Designing a minibinder against a bacterial DUF600 domain-containing protein

Target sequence: MSDTIQAALITEIGEMIAGDDYLQAQEWQGLGLVVTIQDGTRRMTGFRYLEDGSFEADTPDNGGDVMRKLRELKHAMIANGDGAFVQCLIHLTRPDYRLRLQFEFDDPTRWKPKKISMDMSEFAEMLRPK

Starting binder sequence: LNITLTKEEREEAEIVYNKNKSKRADDVMKEYGLSLDDFLKLLYVYGMRLILKSSSFLPPTEIFNSFLENVGEAIKAQ

The predicted pose of the binder on its target:
């Protein structure tokens, strides 16, 4: 029952991102999005990745709705005893539209810059779909 | 200051400083009586704290400028 609820929420998240009119109009083969949900705050940062290996800092126009859906997923996971994630890394690739979610439960810095000298390209590489 | 940086941490602070050093940075060091060594230690500690508090990416230049605006607070935090 709860696994079906979580699967449905994950499907909705993927459909929301894939269906975002802004991102549909942009060139990319991959998205790397990090969502932090902690203490009533929600933040999204991310990049779109092009076939030539370049990147652009970008997020979906419907990112707020995506984050609300992720909060619903977090609540469902808590109710099922799966834990309370503090960060989620979202990977979505085209043309296959394969969605992958990675959850971090303990370290709220898992997908944050690791050094004060880290430039945007290093951070983008850290988040790139593989 | 009671701050010891690893070699790698010191090198990171030097990279940021060398790319962003300016008359403003020199004036700040003079105003607070900071050696370059102490400046770099404070920059590193302040910068890592700022990264950990932020939910968005901060370019090194923004970290440096924020540090210059808050050197007094960074000193007090030690």
């Amino acid at each position: 029952m709860s696994d079906t609820i979580q699967a449905a929420l994950i499907t909705e998240i993927g459909e929301m991102i894939a269906g975002d009119d802004y991102l549909q109009a942009q060139e990319w083969q991959g998205l790397g999005l990090v969502v932090t949900i902690q203490d009533g705050t929600r933040r999204m940062t991310g990049f779109r990745y092009l076939e030539d290996g370049s990147f652009e800092a970008d997020t979906p126009d419907n990112g707020g709705d995506v984050m609300r859906k992720l909060r619903e997923l977090k609540h469902a996971m808590i109710a099922n005893g799966d834990g309370a994630f503090v960060q989620c890394l979202i990977h979505l690739t085209r043309p296959d539209y394969r969605l992958r979610l990675q959850f971090e439960f303990d370290d709220p810095t898992r997908w944050k810059p690791k050094k004060i000298s880290m430039d945007m390209s290093e951070f983008a590489e850290m988040l790139r779909p593989k | 200051l009671n701050i010891t940086l690893t070699k790698e941490e010191r090198e990171e602070a030097e990279i940021v400083y060398n790319k962003n050093k300016s008359k403003r940075a020199d004036d700040v060091m003079k105003e607070y009586g900071l050696s370059l060594d102490d400046f770099l230690k404070l920059l590193y500690v302040y910068g890592m704290r700022l990264i950990l508090k932020s939910s968005s990416f901060l370019p090194p230049t923004e970290i440096f400028n924020s540090f210059l605006e808050n050197v007094g607070e960074a000193i007090k935090a030690q």

Every structure and binding outcome described here is computed, and none has been measured.

Step 1. The mutation is L52A, in the binder's third helix. Leu52 rests against the target's Thr109, and its backbone forms a hydrogen bond with the target's Lys112. Judged against the starting design, L52A confers improved predicted binding. Ala52 keeps the backbone bond but gives up Thr109, and the binder's Glu12 loses a hydrogen bond to the backbone of the target's Ile116. These losses do not explain a gain, though a smaller side chain may let the helix settle more comfortably. The L52A design becomes the baseline, the best design so far, on which further mutations are made.

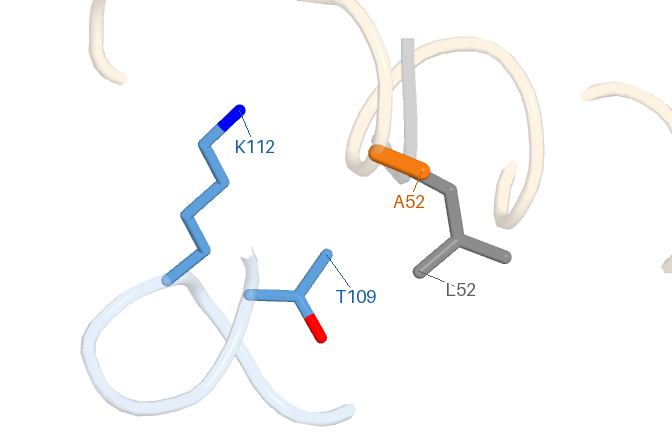
L52A near the target's Thr109 and Lys112, with the old side chain in gray, the new one in orange and target residues in blue. These views use one predicted model apiece and draw its polar contacts as dashes; only those that persist from model to model count as bonds in the text.

Step 2. K53N changes the next residue of the same helix, where Lys53 only grazes the target's Lys112. By the model's reckoning, the K53N variant is about as good a binder as the baseline. Asn53 is just as marginal to the interface, which probably explains why removing the positive charge matters little. The baseline keeps Lys53.

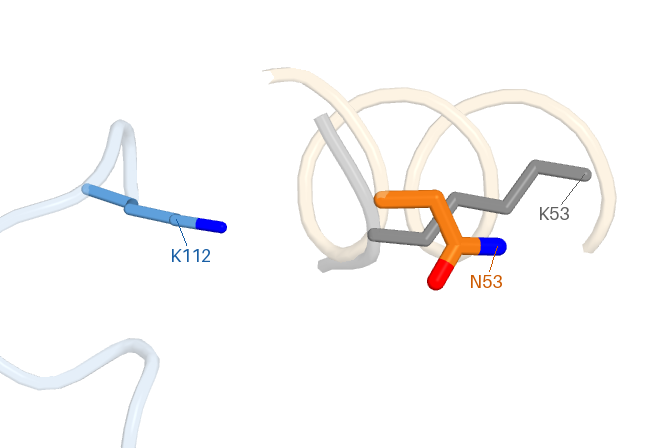
K53N beside the target's Lys112.

Step 3. K76A lies in the binder's fourth helix, where Lys76 has no consistent contact with the target. Swapping in alanine is expected to leave binding essentially unchanged. Ala76 makes no lasting contact either, and since both residues suit a helix, the fold probably notices little. The mutation is not kept.

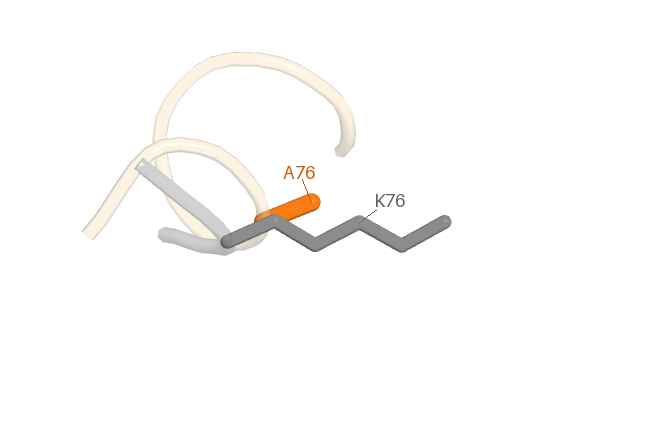
K76A, with no target residue near enough to be drawn.

Step 4. E12D shortens an acidic side chain in the binder's first helix by one methylene group. In the baseline, Glu12 lies against the target's Lys115 and hydrogen-bonds to its Ser117. Relative to that design, E12D confers improved predicted binding. Asp12 keeps these interactions, adds contact with the target's Ile116, and forms hydrogen bonds to the backbone of Ile116 and Ser117. The binder's Leu43 and Ile63 now reach Ile116 too. The shorter side chain probably places its carboxylate where it can accept bonds from the target's backbone amides, drawing this loop closer. The baseline now carries both L52A and E12D.

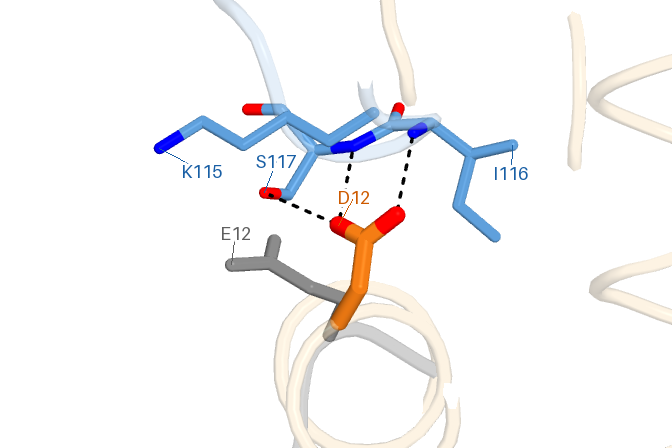
E12D with the target's Lys115, Ile116 and Ser117.

Step 5. D12N replaces the carboxylate with an amide of nearly the same size. Asp12 touches the target's Lys115 and Ile116 and hydrogen-bonds to both Ile116 and Ser117. The model rates the D12N variant a weaker binder than the baseline. Asn12 still touches Lys115 and bonds to the Ile116 backbone and to Ser117, but it loses the packing against Ile116 and the bond to the Ser117 backbone. An amide is neutral and trades an accepting oxygen for a donor group, so it probably matches a run of backbone NH groups less well. Asp12 stays.

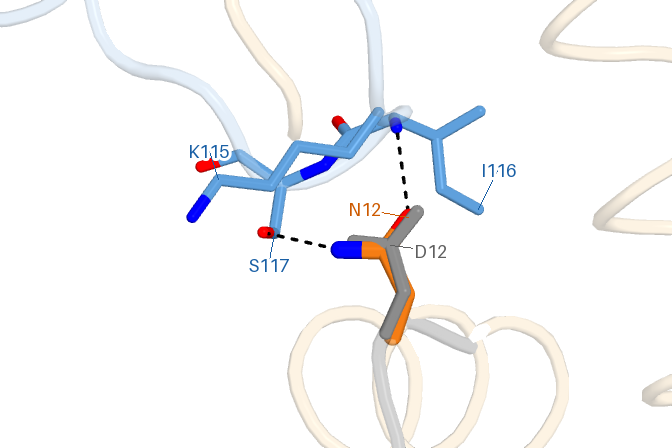
D12N with the target's Lys115, Ile116 and Ser117.

Step 6. V16A trims a side chain one helical turn further along, where the binder's Val16 sits against the target's Ile116 and Ser117. Swapping in alanine is predicted to leave the binder much weaker. Ala16 makes no lasting contact, the binder shifts on the target, and its Ile63 loses touch with Ile116. Valine's branched side chain seems to form part of a hydrophobic pocket for Ile116 that a lone methyl group cannot complete. Val16 is retained.

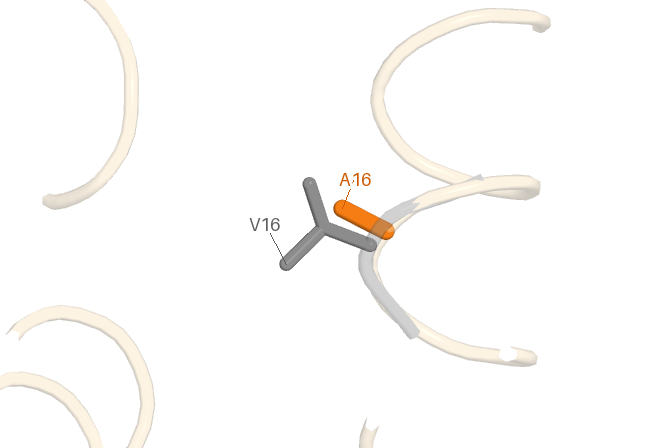
V16A, with the old binder laid onto the new pose and no target residue close enough to be drawn.

Step 7. I51Q puts a polar side chain into the binder's third helix, where Ile51 contacts the target's Pro113 and Ile116. Judged against the baseline, I51Q confers diminished predicted binding. Gln51 still meets Pro113 but no longer Ile116. Both target residues offer nonpolar surfaces, and a flexible chain ending in an amide probably covers them less well than isoleucine does. The baseline keeps Ile51.

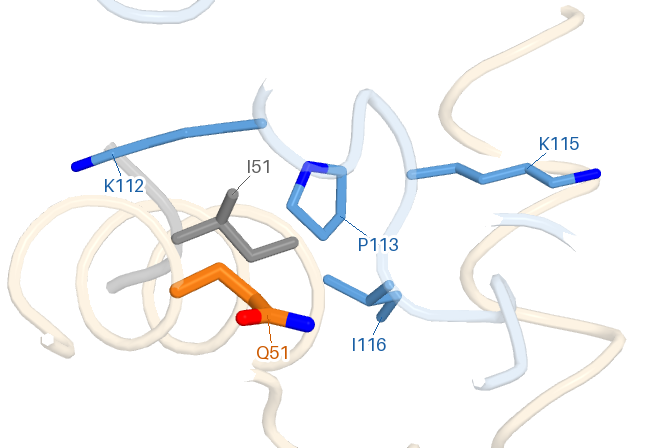
I51Q among the target's Lys112, Pro113, Lys115 and Ile116.

Step 8. S55D adds a negative charge to the binder loop that follows the third helix. Ser55 lies against Arg43, on a strand of the target. By the model's reckoning, the S55D variant binds about as well as the baseline. Asp55 keeps that contact and forms a salt bridge with Arg43. A salt bridge need not be a net gain, since the cost of stripping water from the charges may cancel their attraction. The mutation is not carried forward.

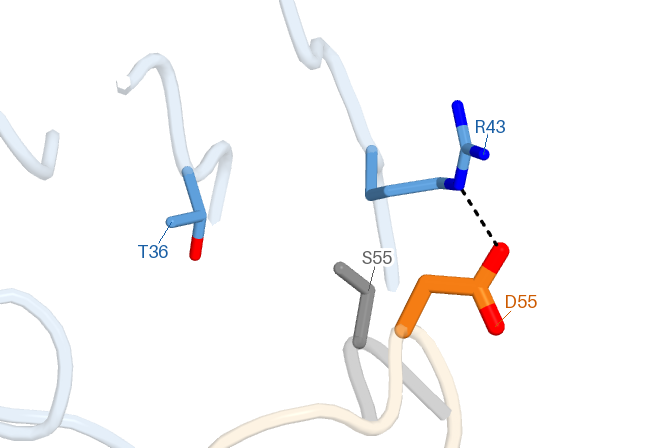
S55D near the target's Thr36 and Arg43.

Step 9. M48K introduces a positive charge into the binder's third helix. In the baseline, Met48 lies along the target's Lys114, Lys115 and Ile116. Swapping in lysine is expected to leave the binder far weaker. Lys48 has no stable contact with the target, the binding pose moves, and the binder's Asp12, Leu43 and Ile63 all lose their packing against Ile116. Lysine resembles methionine in length and flexibility, so the likely cause is its charge, placed beside a hydrophobic residue and the target's own lysines. Met48 stays.

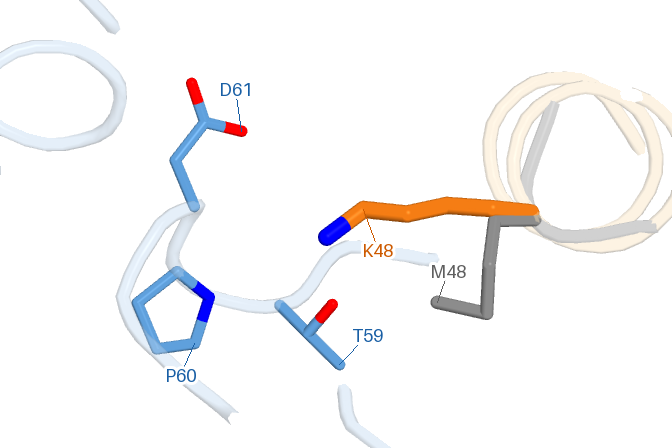
M48K near the target's Thr59, Pro60 and Asp61, with the old binder laid onto the new pose.

Step 10. S55E places a longer acidic side chain in the binder's loop, where Ser55 touches the target's Arg43. Compared with the baseline, S55E confers no appreciable change in predicted binding. Glu55 remains against Arg43 but makes its salt bridge with the target's Lys112. Aspartate and glutamate thus find different partners to no net effect, which suggests that ion pairs at this position contribute little. The baseline keeps Ser55.

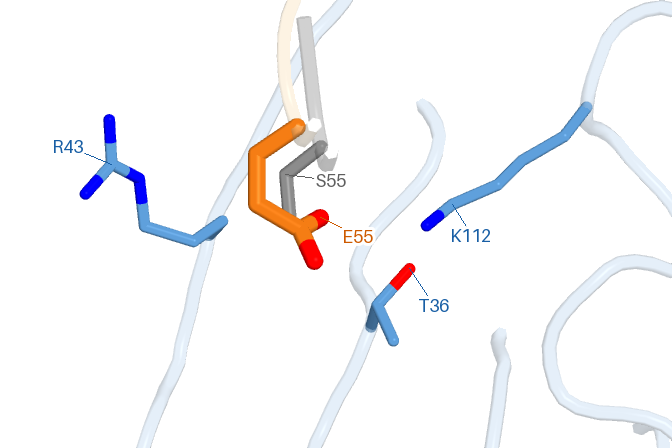
S55E with the target's Thr36, Arg43 and Lys112.

Step 11. A13Y puts a large aromatic ring in the binder's first helix, where Ala13 only brushes the target's Ile116. The model rates the A13Y variant a far weaker binder than the baseline. It cannot place this variant on the target with confidence, so there are no new contacts to interpret. Tyrosine plausibly crowds the space that Ile116 occupies, or disturbs the binder's own packing. A residue with little contact may still need to be small, and Ala13 is kept.

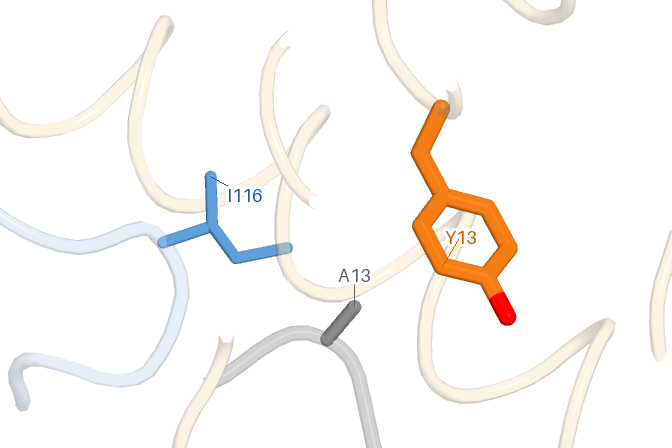
A13Y beside the target's Ile116, with the variant laid onto the baseline's pose.

Step 12. S54Y changes the binder's loop just after the third helix, where the backbone of Ser54 hydrogen-bonds to the target's Lys112. Swapping in tyrosine is predicted to leave the binder much weaker. No reliable arrangement of the complex emerges. The contacts do not explain this, because a backbone bond is in principle open to either residue. The bulky ring may reshape the loop that also carries the binder's Phe57. Ser54 remains.

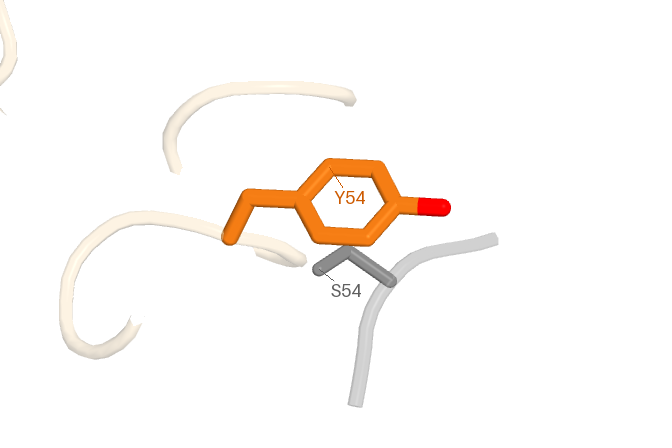
S54Y, with the variant laid onto the baseline's pose and no target residue near enough to be drawn.

Step 13. D12Q makes the binder's residue 12 both longer and neutral. Asp12 engages the target's Lys115, Ile116 and Ser117 through packing and hydrogen bonds. Judged against the baseline, D12Q confers diminished predicted binding. Gln12 keeps only the Lys115 contact and the bond to the Ile116 backbone. Elsewhere, the binder's Leu43 loses the target's Ile116, and its Met48 loses the target's Lys114. Since glutamate, asparagine and glutamine all fall short of aspartate, the position appears to favor short reach and negative charge together. Asp12 stays.

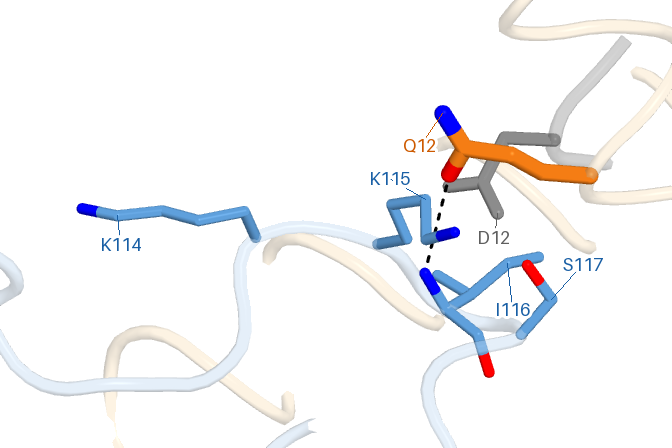
D12Q with the target's Lys114, Lys115, Ile116 and Ser117.

Step 14. F57H exchanges one aromatic ring for another in the binder's loop. Phe57 nestles among the target's Pro113, Met118, Asp119, Met120 and Phe123. By the model's reckoning, the F57H variant is a much weaker binder than the baseline. Its position on the target becomes uncertain. Histidine is smaller and more polar than phenylalanine, and it probably makes a poor filling for this largely hydrophobic pocket. Phe57 is retained.

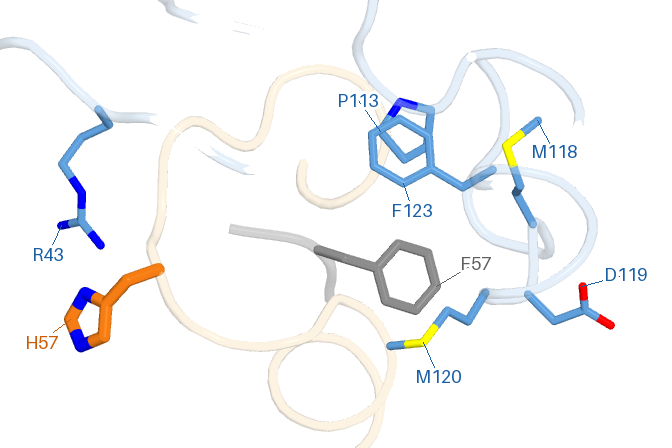
F57H, laid onto the baseline's pose, among the target's Arg43, Pro113, Met118, Asp119, Met120 and Phe123.

Step 15. F57T substitutes a small, branched side chain with a hydroxyl group for the binder's Phe57, whose ring touches the target's Pro113 and the stretch from Met118 to Met120, along with Phe123. Swapping in threonine is expected to leave the binder far weaker. The model again finds no dependable pose. Threonine would presumably leave much of the pocket empty while bringing a polar group into it. The baseline is unchanged.

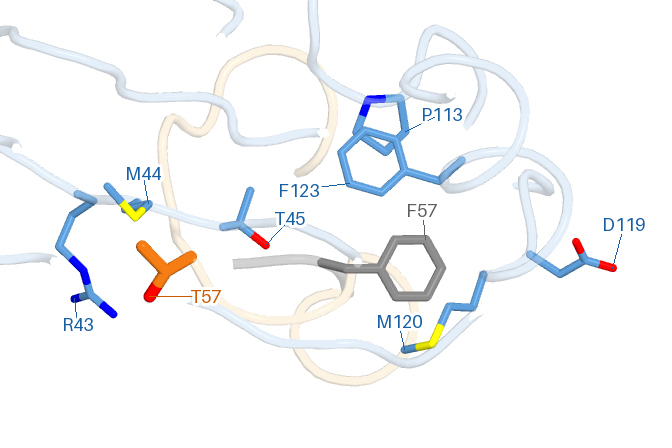
F57T, laid onto the baseline's pose, with the target's Arg43, Met44, Thr45, Pro113, Asp119, Met120 and Phe123.

Step 16. A52L restores the binder's original leucine, now with Asp12 in place. Ala52 meets the target only through its backbone hydrogen bond to Lys112. Relative to the baseline, A52L confers diminished predicted binding. Leu52 keeps that bond and touches the target's Pro108, whereas in the starting design it touched Thr109. Alanine is therefore preferred with either acid at position 12, perhaps because leucine's bulk fits awkwardly against this target loop. An extra contact is not necessarily a favorable one, and Ala52 stays.

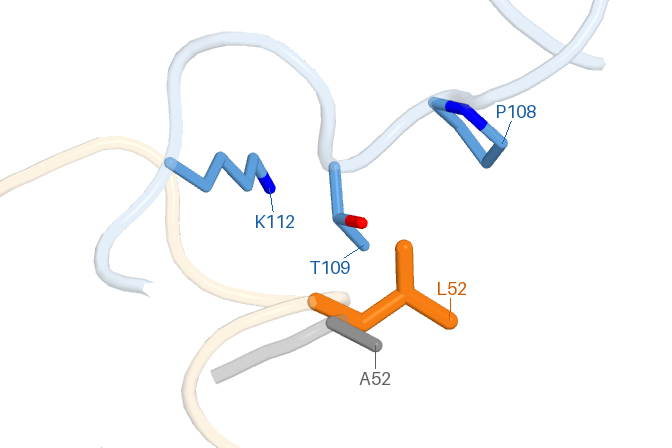
A52L near the target's Pro108, Thr109 and Lys112.

Step 17. M48F replaces a flexible hydrophobic side chain with a rigid ring. The binder's Met48 runs alongside the target's Lys114, Lys115 and Ile116. The model rates the M48F variant a weaker binder than the baseline. Phe48 keeps Lys114 and Ile116 but loses Lys115. The penalty is milder than for lysine, which suggests that nonpolar character holds the site together while methionine's flexibility gives the closer fit. Met48 is kept.

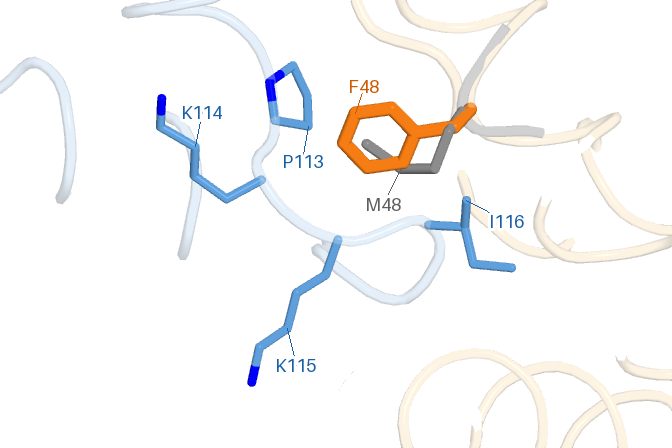
M48F with the target's Pro113, Lys114, Lys115 and Ile116.

Step 18. F57P puts proline in the binder's loop, in place of the ring that sits among the target's Pro113, Met118, Asp119, Met120 and Phe123. Swapping in proline is predicted to leave the binder much weaker. The variant cannot be placed reliably on the target. Proline is nonpolar but short, and it also constrains the backbone. Taken with histidine and threonine, it suggests that the pocket needs a side chain that is both large and hydrophobic. Phe57 remains.

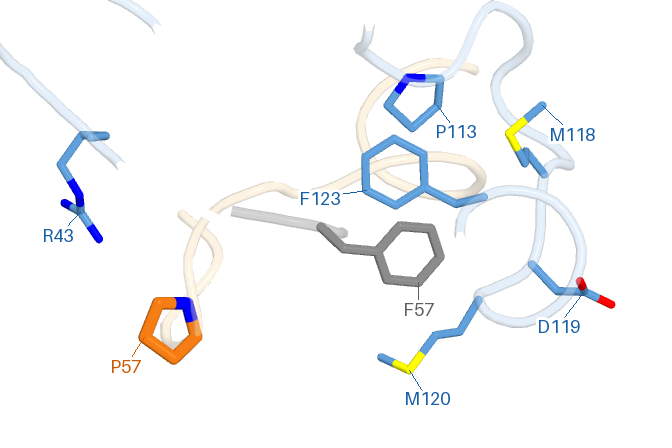
F57P, laid onto the baseline's pose, among the target's Arg43, Pro113, Met118, Asp119, Met120 and Phe123.

Step 19. M48R places a guanidinium group where the binder's Met48 contacts the target's Lys114, Lys115 and Ile116. Judged against the baseline, M48R confers greatly diminished predicted binding. The model settles on no trustworthy pose. As with lysine, the probable cause is a positive charge beside the hydrophobic Ile116, in a stretch of the target that is already positive. Met48 stays.

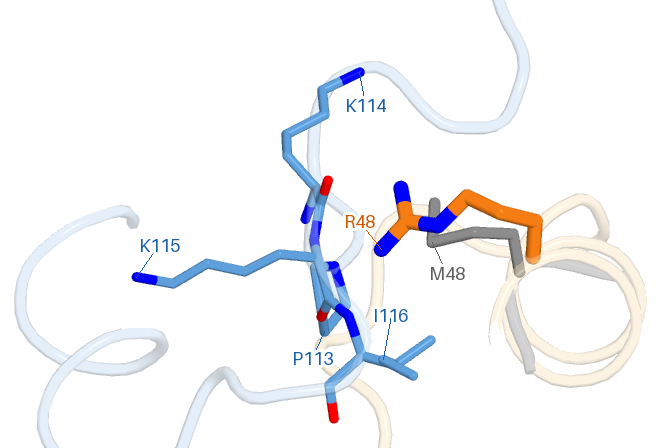
M48R, laid onto the baseline's pose, with the target's Pro113, Lys114, Lys115 and Ile116.

The best design overall carries L52A and E12D. It is predicted to bind far better than the starting design, and its interface is modelled with confidence.

Final binder sequence: LNITLTKEEREDAEIVYNKNKSKRADDVMKEYGLSLDDFLKLLYVYGMRLIAKSSSFLPPTEIFNSFLENVGEAIKAQ

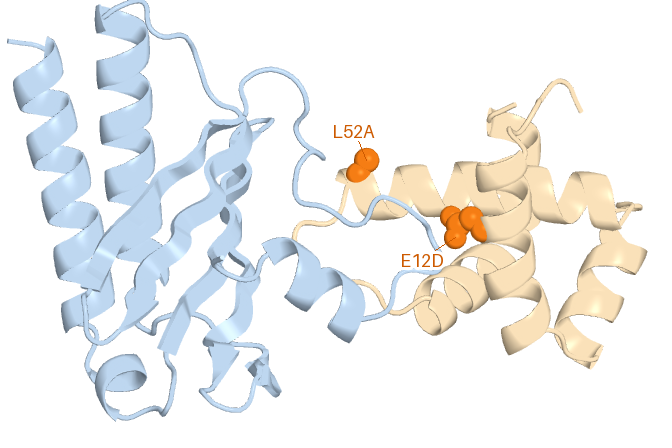
The whole final complex, with the target in pale blue, the binder in pale orange and the side chains that differ from the start as orange spheres.

The predictions favor a binder that grips the target's loop from Lys112 to Asp119, together with the helical Met120 and Phe123. The target's Ile116 calls for a close hydrophobic surround, with valine at binder position 16, methionine at 48 and isoleucine at 51. The binder's Leu43, Tyr44 and Ile63 also touch it, although they are untested. The pocket formed by the target's Pro113, Met118, Asp119, Met120 and Phe123 favors a large nonpolar ring at binder position 57. The target's backbone at Ile116 and Ser117 is best met by a short carboxylate, aspartate at binder position 12. Small residues are favored at binder positions 13, 52 and 54, the latter two holding the target's Lys112 through their backbones.

The same predictions argue against positive charge or a rigid ring at binder position 48, against shrinking 16, against a polar residue at 51, and against smaller or more polar residues at 57. They also disfavor a longer or neutral side chain at 12 and added bulk at 13, 52 or 54. The changes tried at 53 and 76, and the salt bridges made from 55, leave predicted binding about where it is.